# Shaping an antibody against a single-stranded DNA-binding protein

The target is the single-stranded DNA-binding protein of Faecalibaculum rodentium.

Target sequence: MLNVFCISGTVINKPELTVMPYDIKQCEITIAVKRPYANAQGIYEDDLITLETWRGLADIASLIAPGTRINATGRVDARINEKRPTERPQYAFVTTRLDIVS

Starting antibody Fv, with heavy and light chains each numbered sequentially: VH: QVQLVQSGAEVKKPGASVKVSCKASGYSSGFHFINWVRQATGQGLEWMGGMFQLIGEGGYAQKFQGRVTMTTNTAISTAYMELSSLRSEDTAVYYCVRLEFTKTSGSIIYFLDPWGQGTLVTVSS VL: QSVLTQPPSASGTPGQRVTISCSGSSSDLANYTFSWYQQLPGTAPKLLIYSNSKRLSGVPDRFSGSKSGTSASLAIGGLQSEDEADYYCAAWRYSKKDLTVFGGGTRLTVL

Computed backbone of the complex, before any changes:
């Protein structure tokens, strides 16, 4: 079944490399994605989207400076709180490709 | 609440292989490490290895490298451990167990919970 | 031998406090997080203590854990007959590819 995301935005955090069990690398990178519409006050707000990167892509992501524009593709992974299964899932943007847009 | 339910006991001859299954029952999704730990009768716990379901990567204890394969079938929430070239000293109860890992600033949470009920594998001639 | 060394046995009488040690053999264990497991005869191990000193929900407060450097300790106060079991420490070796190490286990007898 189809499950793909394609998102462009500007990095707003300093990404930090995390080493998981089995020497598996992970890096979270948060991007600001400008909404195509204004709010009631006429201001264009941003959606903050946290991307999840793994392995060699996590190494690359950890070197990206805040303010960098990127394109990201991957899949959306739904994560359910097992203690509260009726709550809405938490969604992870599991990134498989990341391009720097200069 | 997640429970790990393992396949039934096995009797094997030396030189054969065994494949033990571990099904997560209950509401389970996302971010799991399934580890395998064995225990020979009257002996301690021995970590064999583990597999991170999301990315299909993991590690094996050096003692089992070359004889063990750990795989997952995410569609049915099932992990597998296959041990080849069985010897009499491989007679043990084999447990699957979920590894919980969280790293936050200045803090690491690491533990094994829940455990499967265990699968007895007997290797005899 | 195991990276984590436990005494093979321990004993006490009902009401006593018993301490089970778990001694690390390497200086890199200072970066580790310890957990403790109870195994009643014929059953799977059960988590008691994680993050060195935190009790899993439902574990009596007479069980306590601590860490000092590369070593950990499990204390059981107000010892009861149902505490007779095997106890294992385990550690995560963050700086190494070998991930989970168990101690050799301690058989606790309640006299």
């Amino acid at each position: 079944m189809l499950n793909v995301f394609c998102i462009s935005g500007t990095v707003i955090n300093k990404p930090e490399l995390t080493v998981m069990p089995y020497d598996i690398k992970q890096c979270e990178i948060t991007i600001a994605v400008k909404r195509p519409y204004a709010n009631a006050q006429g201001i264009y707000e941003d959606d903050l989207i946290t991307l999840e990167t793994w392995r060699g892509l996590a190494d690359i992501a950890s070197l990206i400076a805040p303010g960098t524009r990127i394109n990201a593709t991957g899949r959306v992974d739904a994560r359910i709180n097992e203690k509260r299964p009726t709550e809405r899932p938490q969604y992870a943007f599991v990134t498989t490709r990341l391009d720097i847009v200069s | 609440q997640v429970q790990l339910v393992q396949s039934g006991a096995e009797v094997k001859k030396p030189g054969a292989s065994v494949k033990v299954s571990c099904k997560a029952s209950g509401y389970s999704s996302g971010f799991h490490f399934i580890n395998w730990v064995r225990q020979a009768t009257g002996q301690g716990l021995e970590w064999m290895g583990g597999m991170f379901q999301l990315i299909g990567e993991g590690g094996y204890a050096q003692k089992f490298q070359g004889r063990v394969t750990m795989t997952t079938n995410t569609a049915i929430s099932t992990a597998y451990m296959e041990l080849s070239s069985l010897r009499s000293e491989d007679t043990a109860v084999y447990y699957c167990v979920r590894l919980e890992f969280t790293k936050t600033s200045g803090s690491i949470i690491y533990f094994l919970d829940p455990w499967g009920q265990g699968t007895l594998v007997t290797v005899s001639s | 031998q195991s990276v984590l060394t436990q005494p093979p046995s321990a004993s006490g009488t009902p009401g006593q406090r018993v301490t089970i040690s778990c001694s690390g053999s390497s200086s890199d264990l200072a970066n580790y997080t310890f957990s403790w497991y109870q195994q009643l005869p014929g059953t799977a191990p059960k988590l008691l203590i994680y993050s060195n000193s935190k009790r899993l929900s439902g574990v009596p407060d007479r069980f306590s854990g601590s860490k000092s450097g590369t070593s950990a300790s499990l204390a059981i106060g107000g010892l009861q007959s149902e505490d007779e079991a095997d106890y294992y420490c385990a550690a995560w070796r963050y700086s190494k590819k070998d991930l989970t190490v168990f101690g050799g286990g301690t058989r606790l007898t309640v006299l």

Every structure here is predicted, and every effect on binding is judged from those models rather than measured.

## The binder's CDR loops

Would heavy L99F with light W92Y make the binder better? Probably not; predicted binding looks worse. The swaps put an aromatic ring into CDR-H3 and a smaller ring into CDR-L3. Neither this variant nor the starting design settles reliably on the target, so contacts cannot explain the difference. The starting design remains the incumbent, our best so far.

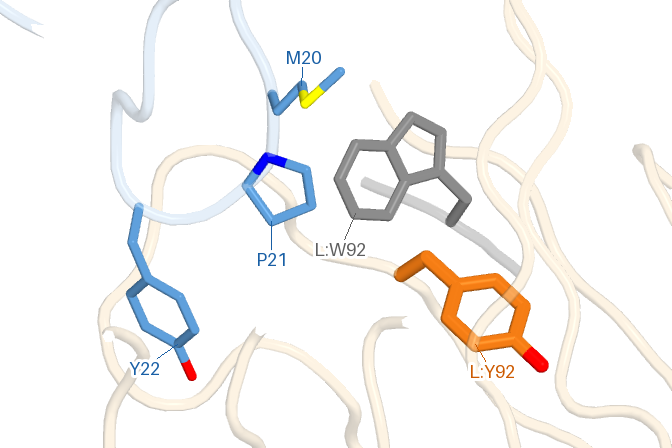
Light W92Y is shown with target Met20, Pro21 and Tyr22, the old side chain in gray, the new in orange and the target's residues in blue. Dashes in these pictures mark polar contacts in a single prediction; only those that persist from model to model count as bonds in the text.

What should we expect from heavy Y27R, F33T, G58Y and F101L? Probably diminished binding. Three aromatic side chains disappear, while a flexible glycine in CDR-H2 becomes tyrosine. The placement is still uncertain, so we cannot trace the loss to any contact.

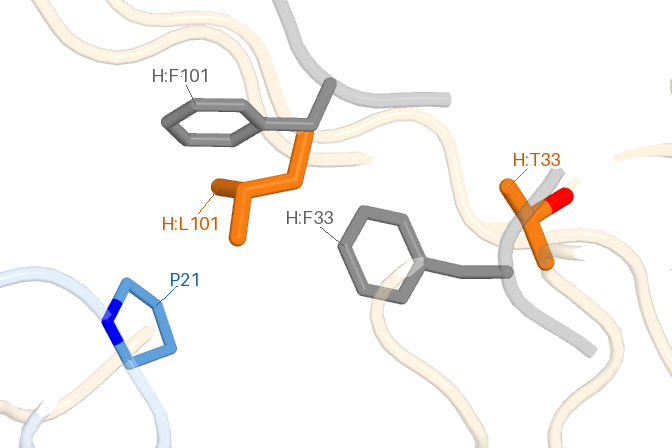
Heavy F101L and F33T are shown with target Pro21, the old binder laid onto the new pose.

Does a variant with heavy F33V, G56Y, R98N and F101M bind more tightly than the incumbent? No; binding is predicted to be weaker. Again there is no trustworthy pose to inspect. Heavy Phe33 and Phe101 have now been removed together in two losing variants, a hint that their rings matter, though other swaps came along each time.

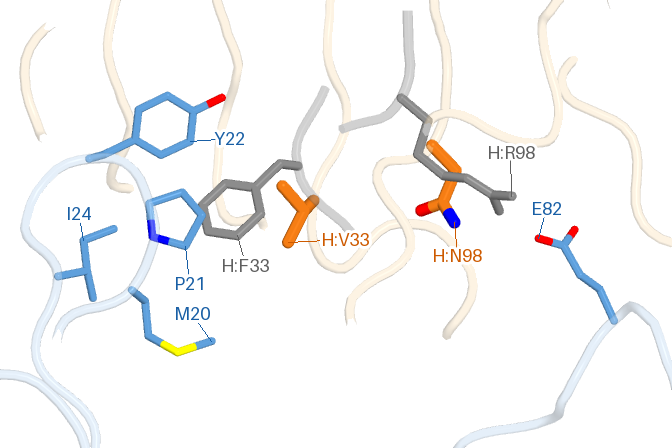
Heavy F33V and R98N are shown with target Met20, Pro21, Tyr22, Ile24 and Glu82.

Is the combination of heavy F31R and E57D with light Y94H and K96V affinity-enhancing, affinity-reducing or neutral? Affinity-enhancing, by prediction, and a definite pose now emerges. Heavy Arg31 forms a salt bridge with target Glu52 and lies against target Arg79, despite their shared positive charge. Heavy Asp57 rests on target Ile24 and Arg55, pairing its charge with the arginine's.

Light His94 makes no lasting contact, and light Val96 only grazes target Tyr22 and Asp23. The salt bridges are a plausible source of the gain, but no swap is tested alone. All four pass into the new incumbent.

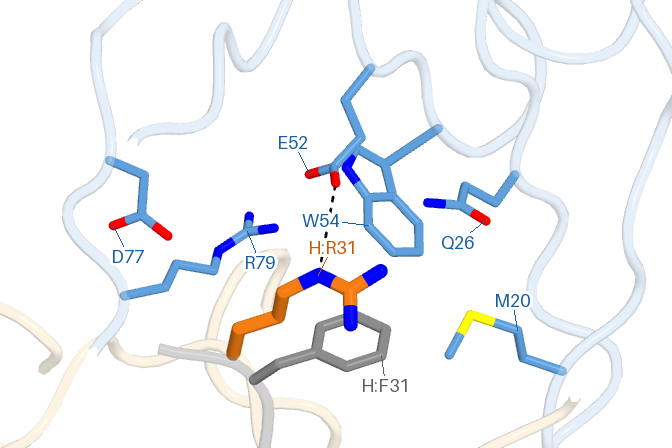
Heavy F31R is shown among target Met20, Gln26, Glu52, Trp54, Asp77 and Arg79.

## Around target Tyr22 and Ile80

Do heavy G30S and light L99S improve, impair or maintain binding? They likely improve it. Heavy Ser30 in CDR-H1 just reaches target Asp77, where glycine had no consistent partner. In CDR-L3, serine gives up the packing that light Leu99 made against target Pro21 and Tyr22. Trading that packing for a faint touch does not readily explain the gain. Both swaps are carried forward.

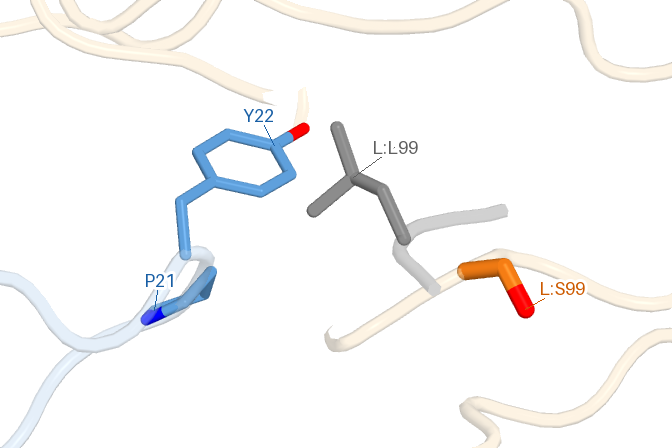
Light L99S is shown with target Pro21 and Tyr22.

True or false: heavy S29N with light W92H changes binding very little? False; predicted binding improves. Heavy Ser29 only brushed target Ala78 and Glu82. The longer asparagine lies against target Arg79 and Ile80 and hydrogen-bonds to the Ile80 backbone, while its own backbone bonds to target Glu82. An amide side chain is a natural partner for exposed backbone in a loop.

Light position 92 has no stable contact before or after. Nearby, however, light His94 gains backbone-to-backbone hydrogen bonds with target Tyr22 and Asp23, and light Lys97 bonds to the Tyr22 backbone. Perhaps the smaller ring lets CDR-L3 settle. Both swaps join the incumbent.

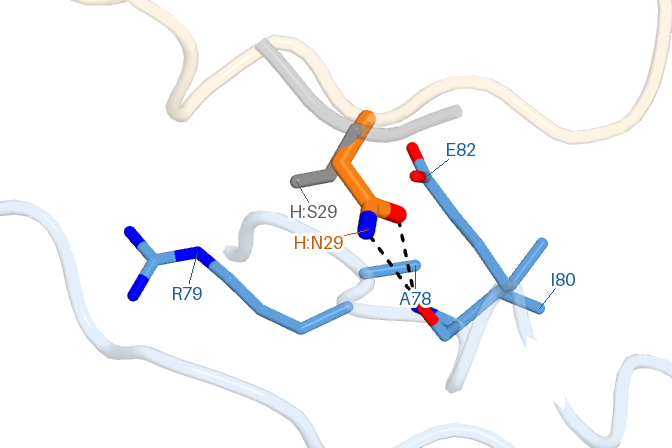
Heavy S29N is shown with target Ala78, Arg79, Ile80 and Glu82.

Would heavy N35R and Y110K make the binder better? Probably not; it looks far worse, and the model no longer finds a reliable pose. Heavy Asn35 hydrogen-bonded to target Tyr22, and heavy Tyr110 rested on target Pro21. Long, positive side chains are plausibly poor substitutes for a compact amide and a flat ring. The incumbent stays.

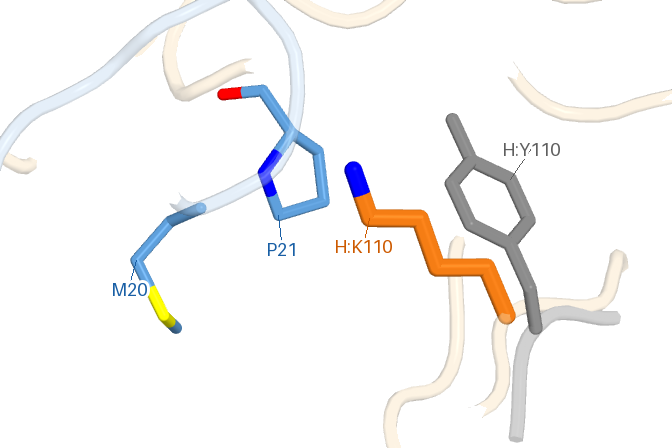
Heavy Y110K is shown with target Met20 and Pro21, the variant laid onto the earlier design's pose.

## The surface spanning target Pro21, Ile24 and Trp54

What is the expected outcome of heavy R31Y, F33R, M51L and D57E? Probably much diminished binding, with no dependable pose. In the incumbent, heavy Arg31 and Asp57 form salt bridges with target Glu52 and Arg55, respectively. Heavy Phe33 covers target Met20, Pro21 and Tyr22, while heavy Met51 merely skims Tyr22. Putting a charge on that largely nonpolar patch could be costly, as could lengthening the acid at heavy position 57, but we cannot separate the four effects.

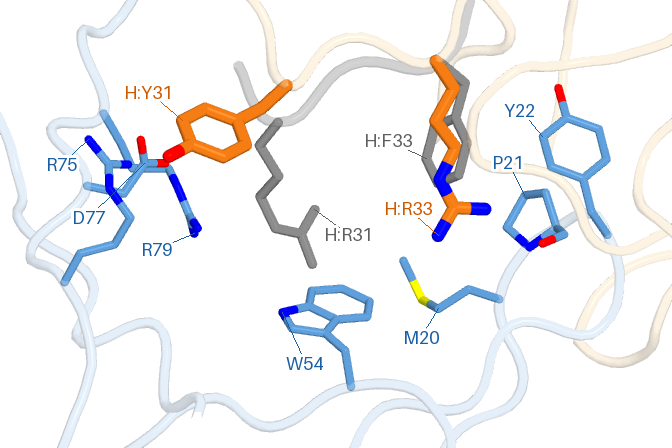
Heavy R31Y and F33R are shown with target residues including Met20, Pro21, Tyr22, Trp54 and Arg79, the variant laid onto the earlier design's pose.

Do heavy G50R and I55Y with light S95E and V96I give tighter binding than the incumbent? No; predicted binding is far weaker, and the placement becomes uncertain. Heavy Ile55 sat against target Ile24, Trp54 and Arg55. The others made only glancing contacts: heavy Gly50 with target Tyr22, light Ser95 with target Val19 and Asp23, and light Val96 with target Tyr22 and Asp23. A faint contact need not mean spare room, and arginine may be hard to fit where glycine was.

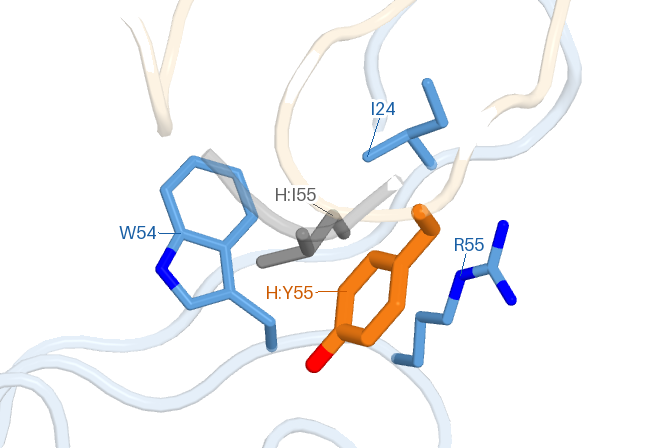
Heavy I55Y is shown with target Ile24, Trp54 and Arg55.

How would you classify heavy N35Q, G50R, L54I and L99Q: affinity-enhancing, affinity-reducing or neutral? Strongly affinity-reducing in the prediction, again without a credible pose. The swaps disturb heavy Asn35 and Gly50 at target Tyr22, heavy Leu54 on target Trp54 and Val94, and heavy Leu99 on target Pro21. Even a conservative change can matter, since glutamine carries asparagine's amide one carbon farther out. Still, G50R recurs here, and no single swap can take the blame.

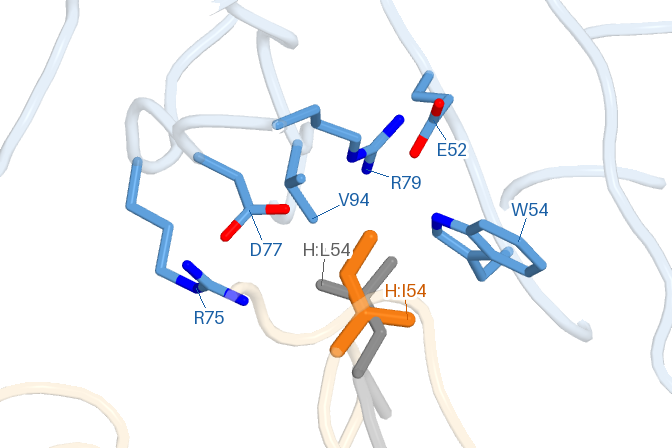
Heavy L54I is shown with target Glu52, Trp54, Arg75, Asp77, Arg79 and Val94.

What is your estimate for heavy Y27R, G50L, L54V and G58P: do they improve, impair or maintain binding? They likely impair it. Heavy Arg27 still lies on target Ile80, and heavy Val54 on target Trp54 and Val94. Heavy Leu50 meets target Tyr22 more fully than glycine did, while heavy Pro58 grazes Tyr22 but no longer target Ile24.

Elsewhere, heavy Phe33 leaves target Tyr22 and picks up Ile24, heavy Arg31 loses its salt bridge, and heavy His32 loses its hydrogen bond to target Glu82. Heavy Glu100 also comes close to that like-charged residue. These changes may outweigh a new bond from heavy Lys103 to target Thr18.

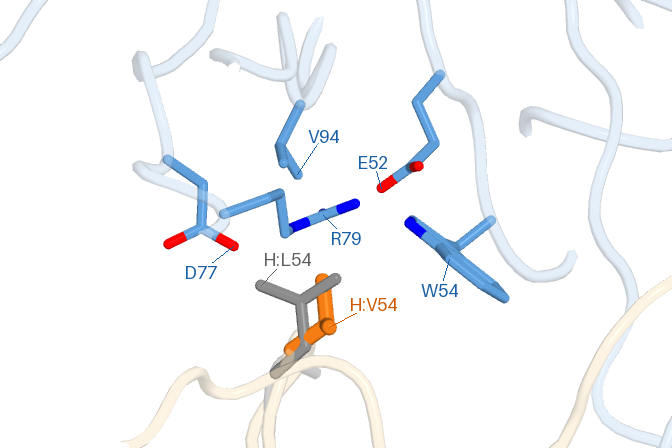
Heavy L54V is shown with target Glu52, Trp54, Asp77, Arg79 and Val94.

True or false: heavy H32Y and I55Y with light K97Y and S99F leave binding about the same? False; modelled binding deteriorates sharply. Heavy Tyr32 loses histidine's bond to target Glu82, and light Tyr97 loses lysine's hold on target Tyr22. Heavy Tyr55 keeps target Trp54 and Arg55, adding a bond from its backbone to the latter, but lets go of Ile24. Light Phe99 gains packing on target Pro21.

The pose shifts, and heavy Asn29 loses its packing on target Arg79 and its bond to Ile80. The added aromatic bulk seems a poor trade for well-placed polar contacts, and the incumbent stands.

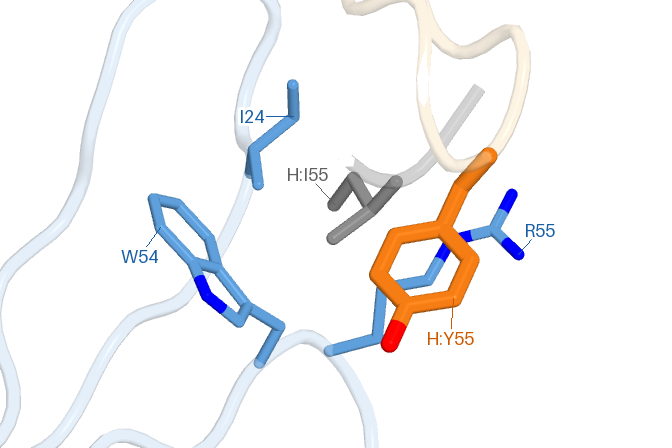
Heavy I55Y is drawn alongside target Ile24, Trp54 and Arg55.

Would heavy R31Y and I55V with light R93N and S95R make the binder better? Probably, yes. Heavy Tyr31 gives up the salt bridge to target Glu52 but lies against both target Trp54 and Arg79. A neutral ring can suit aromatic and positive neighbours alike, without arginine's charge repulsion. R31Y also appeared in an earlier losing group, which shows how little a group's result says about each member.

The smaller heavy Val55 keeps target Ile24 and Trp54 while releasing Arg55. Light Arg95 rests on target Val19, which serine only brushed, and light position 93 still has no regular partner. Light His94 gains target Met20, though heavy Phe33, Trp47 and Tyr110 each lose some packing. The four swaps share the credit and enter the incumbent.

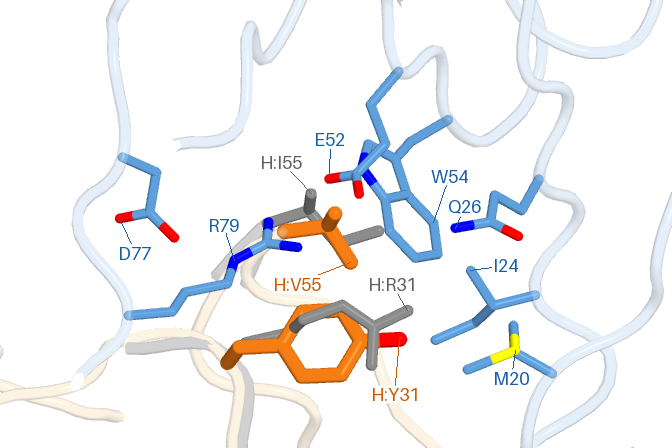
Heavy R31Y and I55V are shown with target residues including Ile24, Glu52, Trp54 and Arg79.

What outcome do you expect from heavy F52H and light R95Y? Probably diminished binding. Heavy Phe52 spanned target Ile24 and Trp54, whereas the smaller, more polar histidine reaches only Trp54. Light Tyr95 keeps the contact with target Val19. Despite some new packing elsewhere, heavy Tyr31 and Leu54 both come off target Trp54, and heavy Asn29 loses its bond to target Ile80. The phenylalanine may help hold this hydrophobic cluster together.

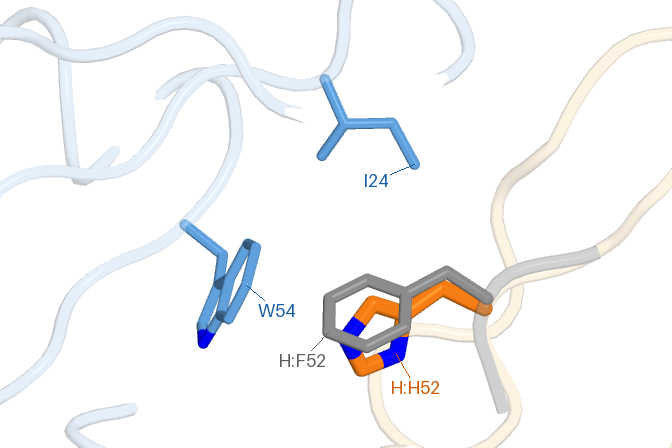
Heavy F52H is shown with target Ile24 and Trp54.

## Target Tyr22 and its neighbours

Does the variant with heavy N35K and D57S bind more tightly than the incumbent? No; computed binding is far weaker, and no convincing pose remains. One swap removes the amide that bonded to target Tyr22, the other the acid that paired with target Arg55. Every variant that replaces heavy Asn35 or lacks heavy Asp57 has had an uncertain pose. Both look like anchors, although neither has been changed alone.

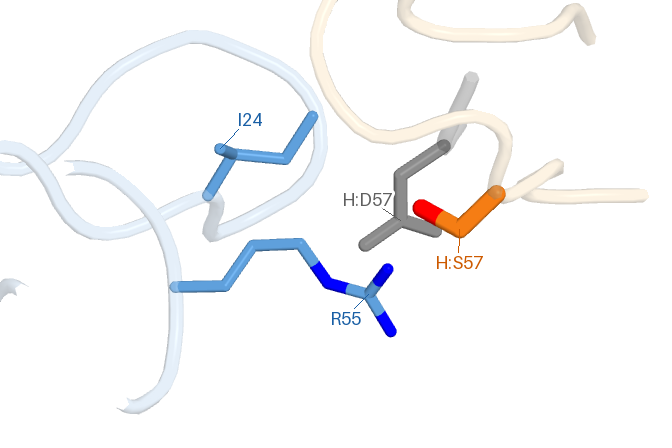
Heavy D57S is shown with target Ile24 and Arg55, the variant laid onto the earlier design's pose.

Are heavy G50Y, F52W, G58S and F101Y together affinity-enhancing, affinity-reducing or neutral? They are predicted to reduce affinity greatly. Heavy Trp52 retains target Ile24 and Trp54, heavy Tyr101 retains target Met20 and Pro21, and heavy Tyr50 presses on target Tyr22. Heavy Ser58 drops only glancing contacts. Some packing is gained elsewhere, but heavy His32 loses target Glu82 and heavy Val55 loses target Ile24. Larger rings may displace their neighbours, though the contacts do not fully explain so large a fall.

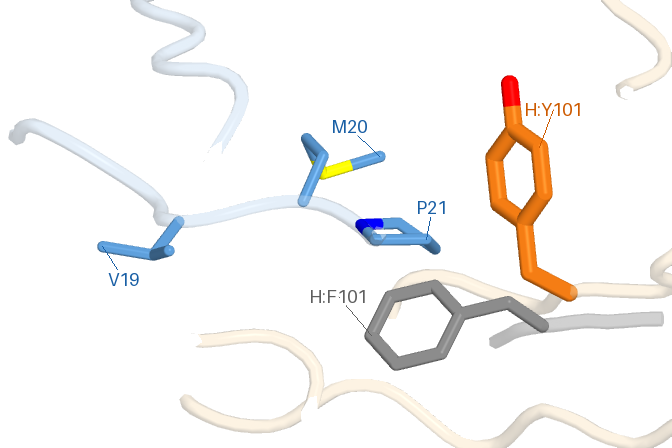
Heavy F101Y is shown with target Val19, Met20 and Pro21.

Would you estimate that heavy N29V, G50Y, L99M and Y110W improve, impair or maintain binding? They likely impair it. Heavy Val29 has no amide for the target Ile80 backbone and falls out of contact, while heavy Trp110 loses tyrosine's slight touch on target Pro21. Heavy Met99 keeps Pro21 and, along with heavy Tyr50 and Trp47, adds packing on target Tyr22. Yet the bond from heavy His32 to target Glu82 breaks again. More contact with Tyr22 apparently does not repay the losses elsewhere.

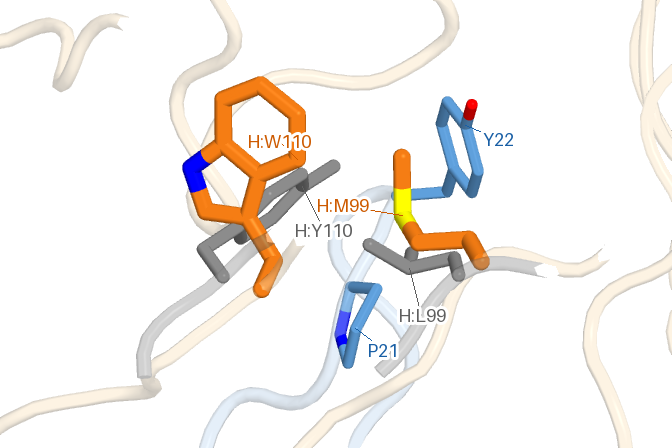
Heavy L99M and Y110W are shown with target Pro21 and Tyr22.

## The whole interface

The best design is the incumbent established by heavy R31Y and I55V with light R93N and S95R. It has a confidently modelled interface and is predicted to bind far better than the start. In all, it carries heavy S29N, G30S, F31Y, I55V and E57D, and light W92H, R93N, Y94H, S95R, K96V and L99S.

Its sequence: VH: QVQLVQSGAEVKKPGASVKVSCKASGYSNSYHFINWVRQATGQGLEWMGGMFQLVGDGGYAQKFQGRVTMTTNTAISTAYMELSSLRSEDTAVYYCVRLEFTKTSGSIIYFLDPWGQGTLVTVSS VL: QSVLTQPPSASGTPGQRVTISCSGSSSDLANYTFSWYQQLPGTAPKLLIYSNSKRLSGVPDRFSGSKSGTSASLAIGGLQSEDEADYYCAAHNHRVKDSTVFGGGTRLTVL

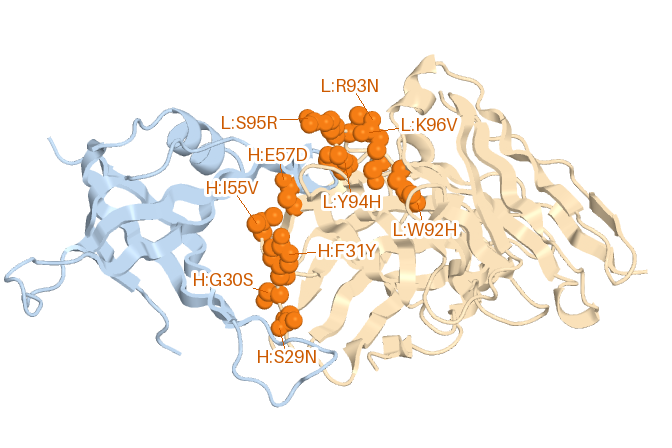
The whole final complex is shown with the target in pale blue, the binder in pale orange and the side chains that differ from the start as orange spheres.

So what does this target want? Around target Ile24 and Trp54, the predictions favor a cluster of rings and modest aliphatic side chains: heavy Tyr31, Phe52, Leu54 and Val55. Beside it, they favor a short acid, heavy Asp57, facing target Arg55.

Along target Val19 to Asp23, they favor nonpolar cover from heavy Phe33, Leu99 and Phe101, with further packing from light His94 and Arg95. Target Tyr22 takes hydrogen bonds from the compact amide of heavy Asn35, from light Lys97 and from the light His94 backbone. The target's Ile80 to Glu82 loop suits polar partners: heavy Asn29 for its backbone, and heavy His32 and the positive heavy Arg98 for Glu82, against which heavy Val2 also rests.

The predictions disfavor variants that enlarge heavy Gly50, put tyrosine at heavy position 55, or replace heavy Phe33, Asn35, Phe52 or Asp57. These lessons all come from grouped swaps, so each is an inference. Together they favor keeping the well-placed hydrogen bonds, especially those to target Ile80 and Glu82, over adding bulk to gain contact.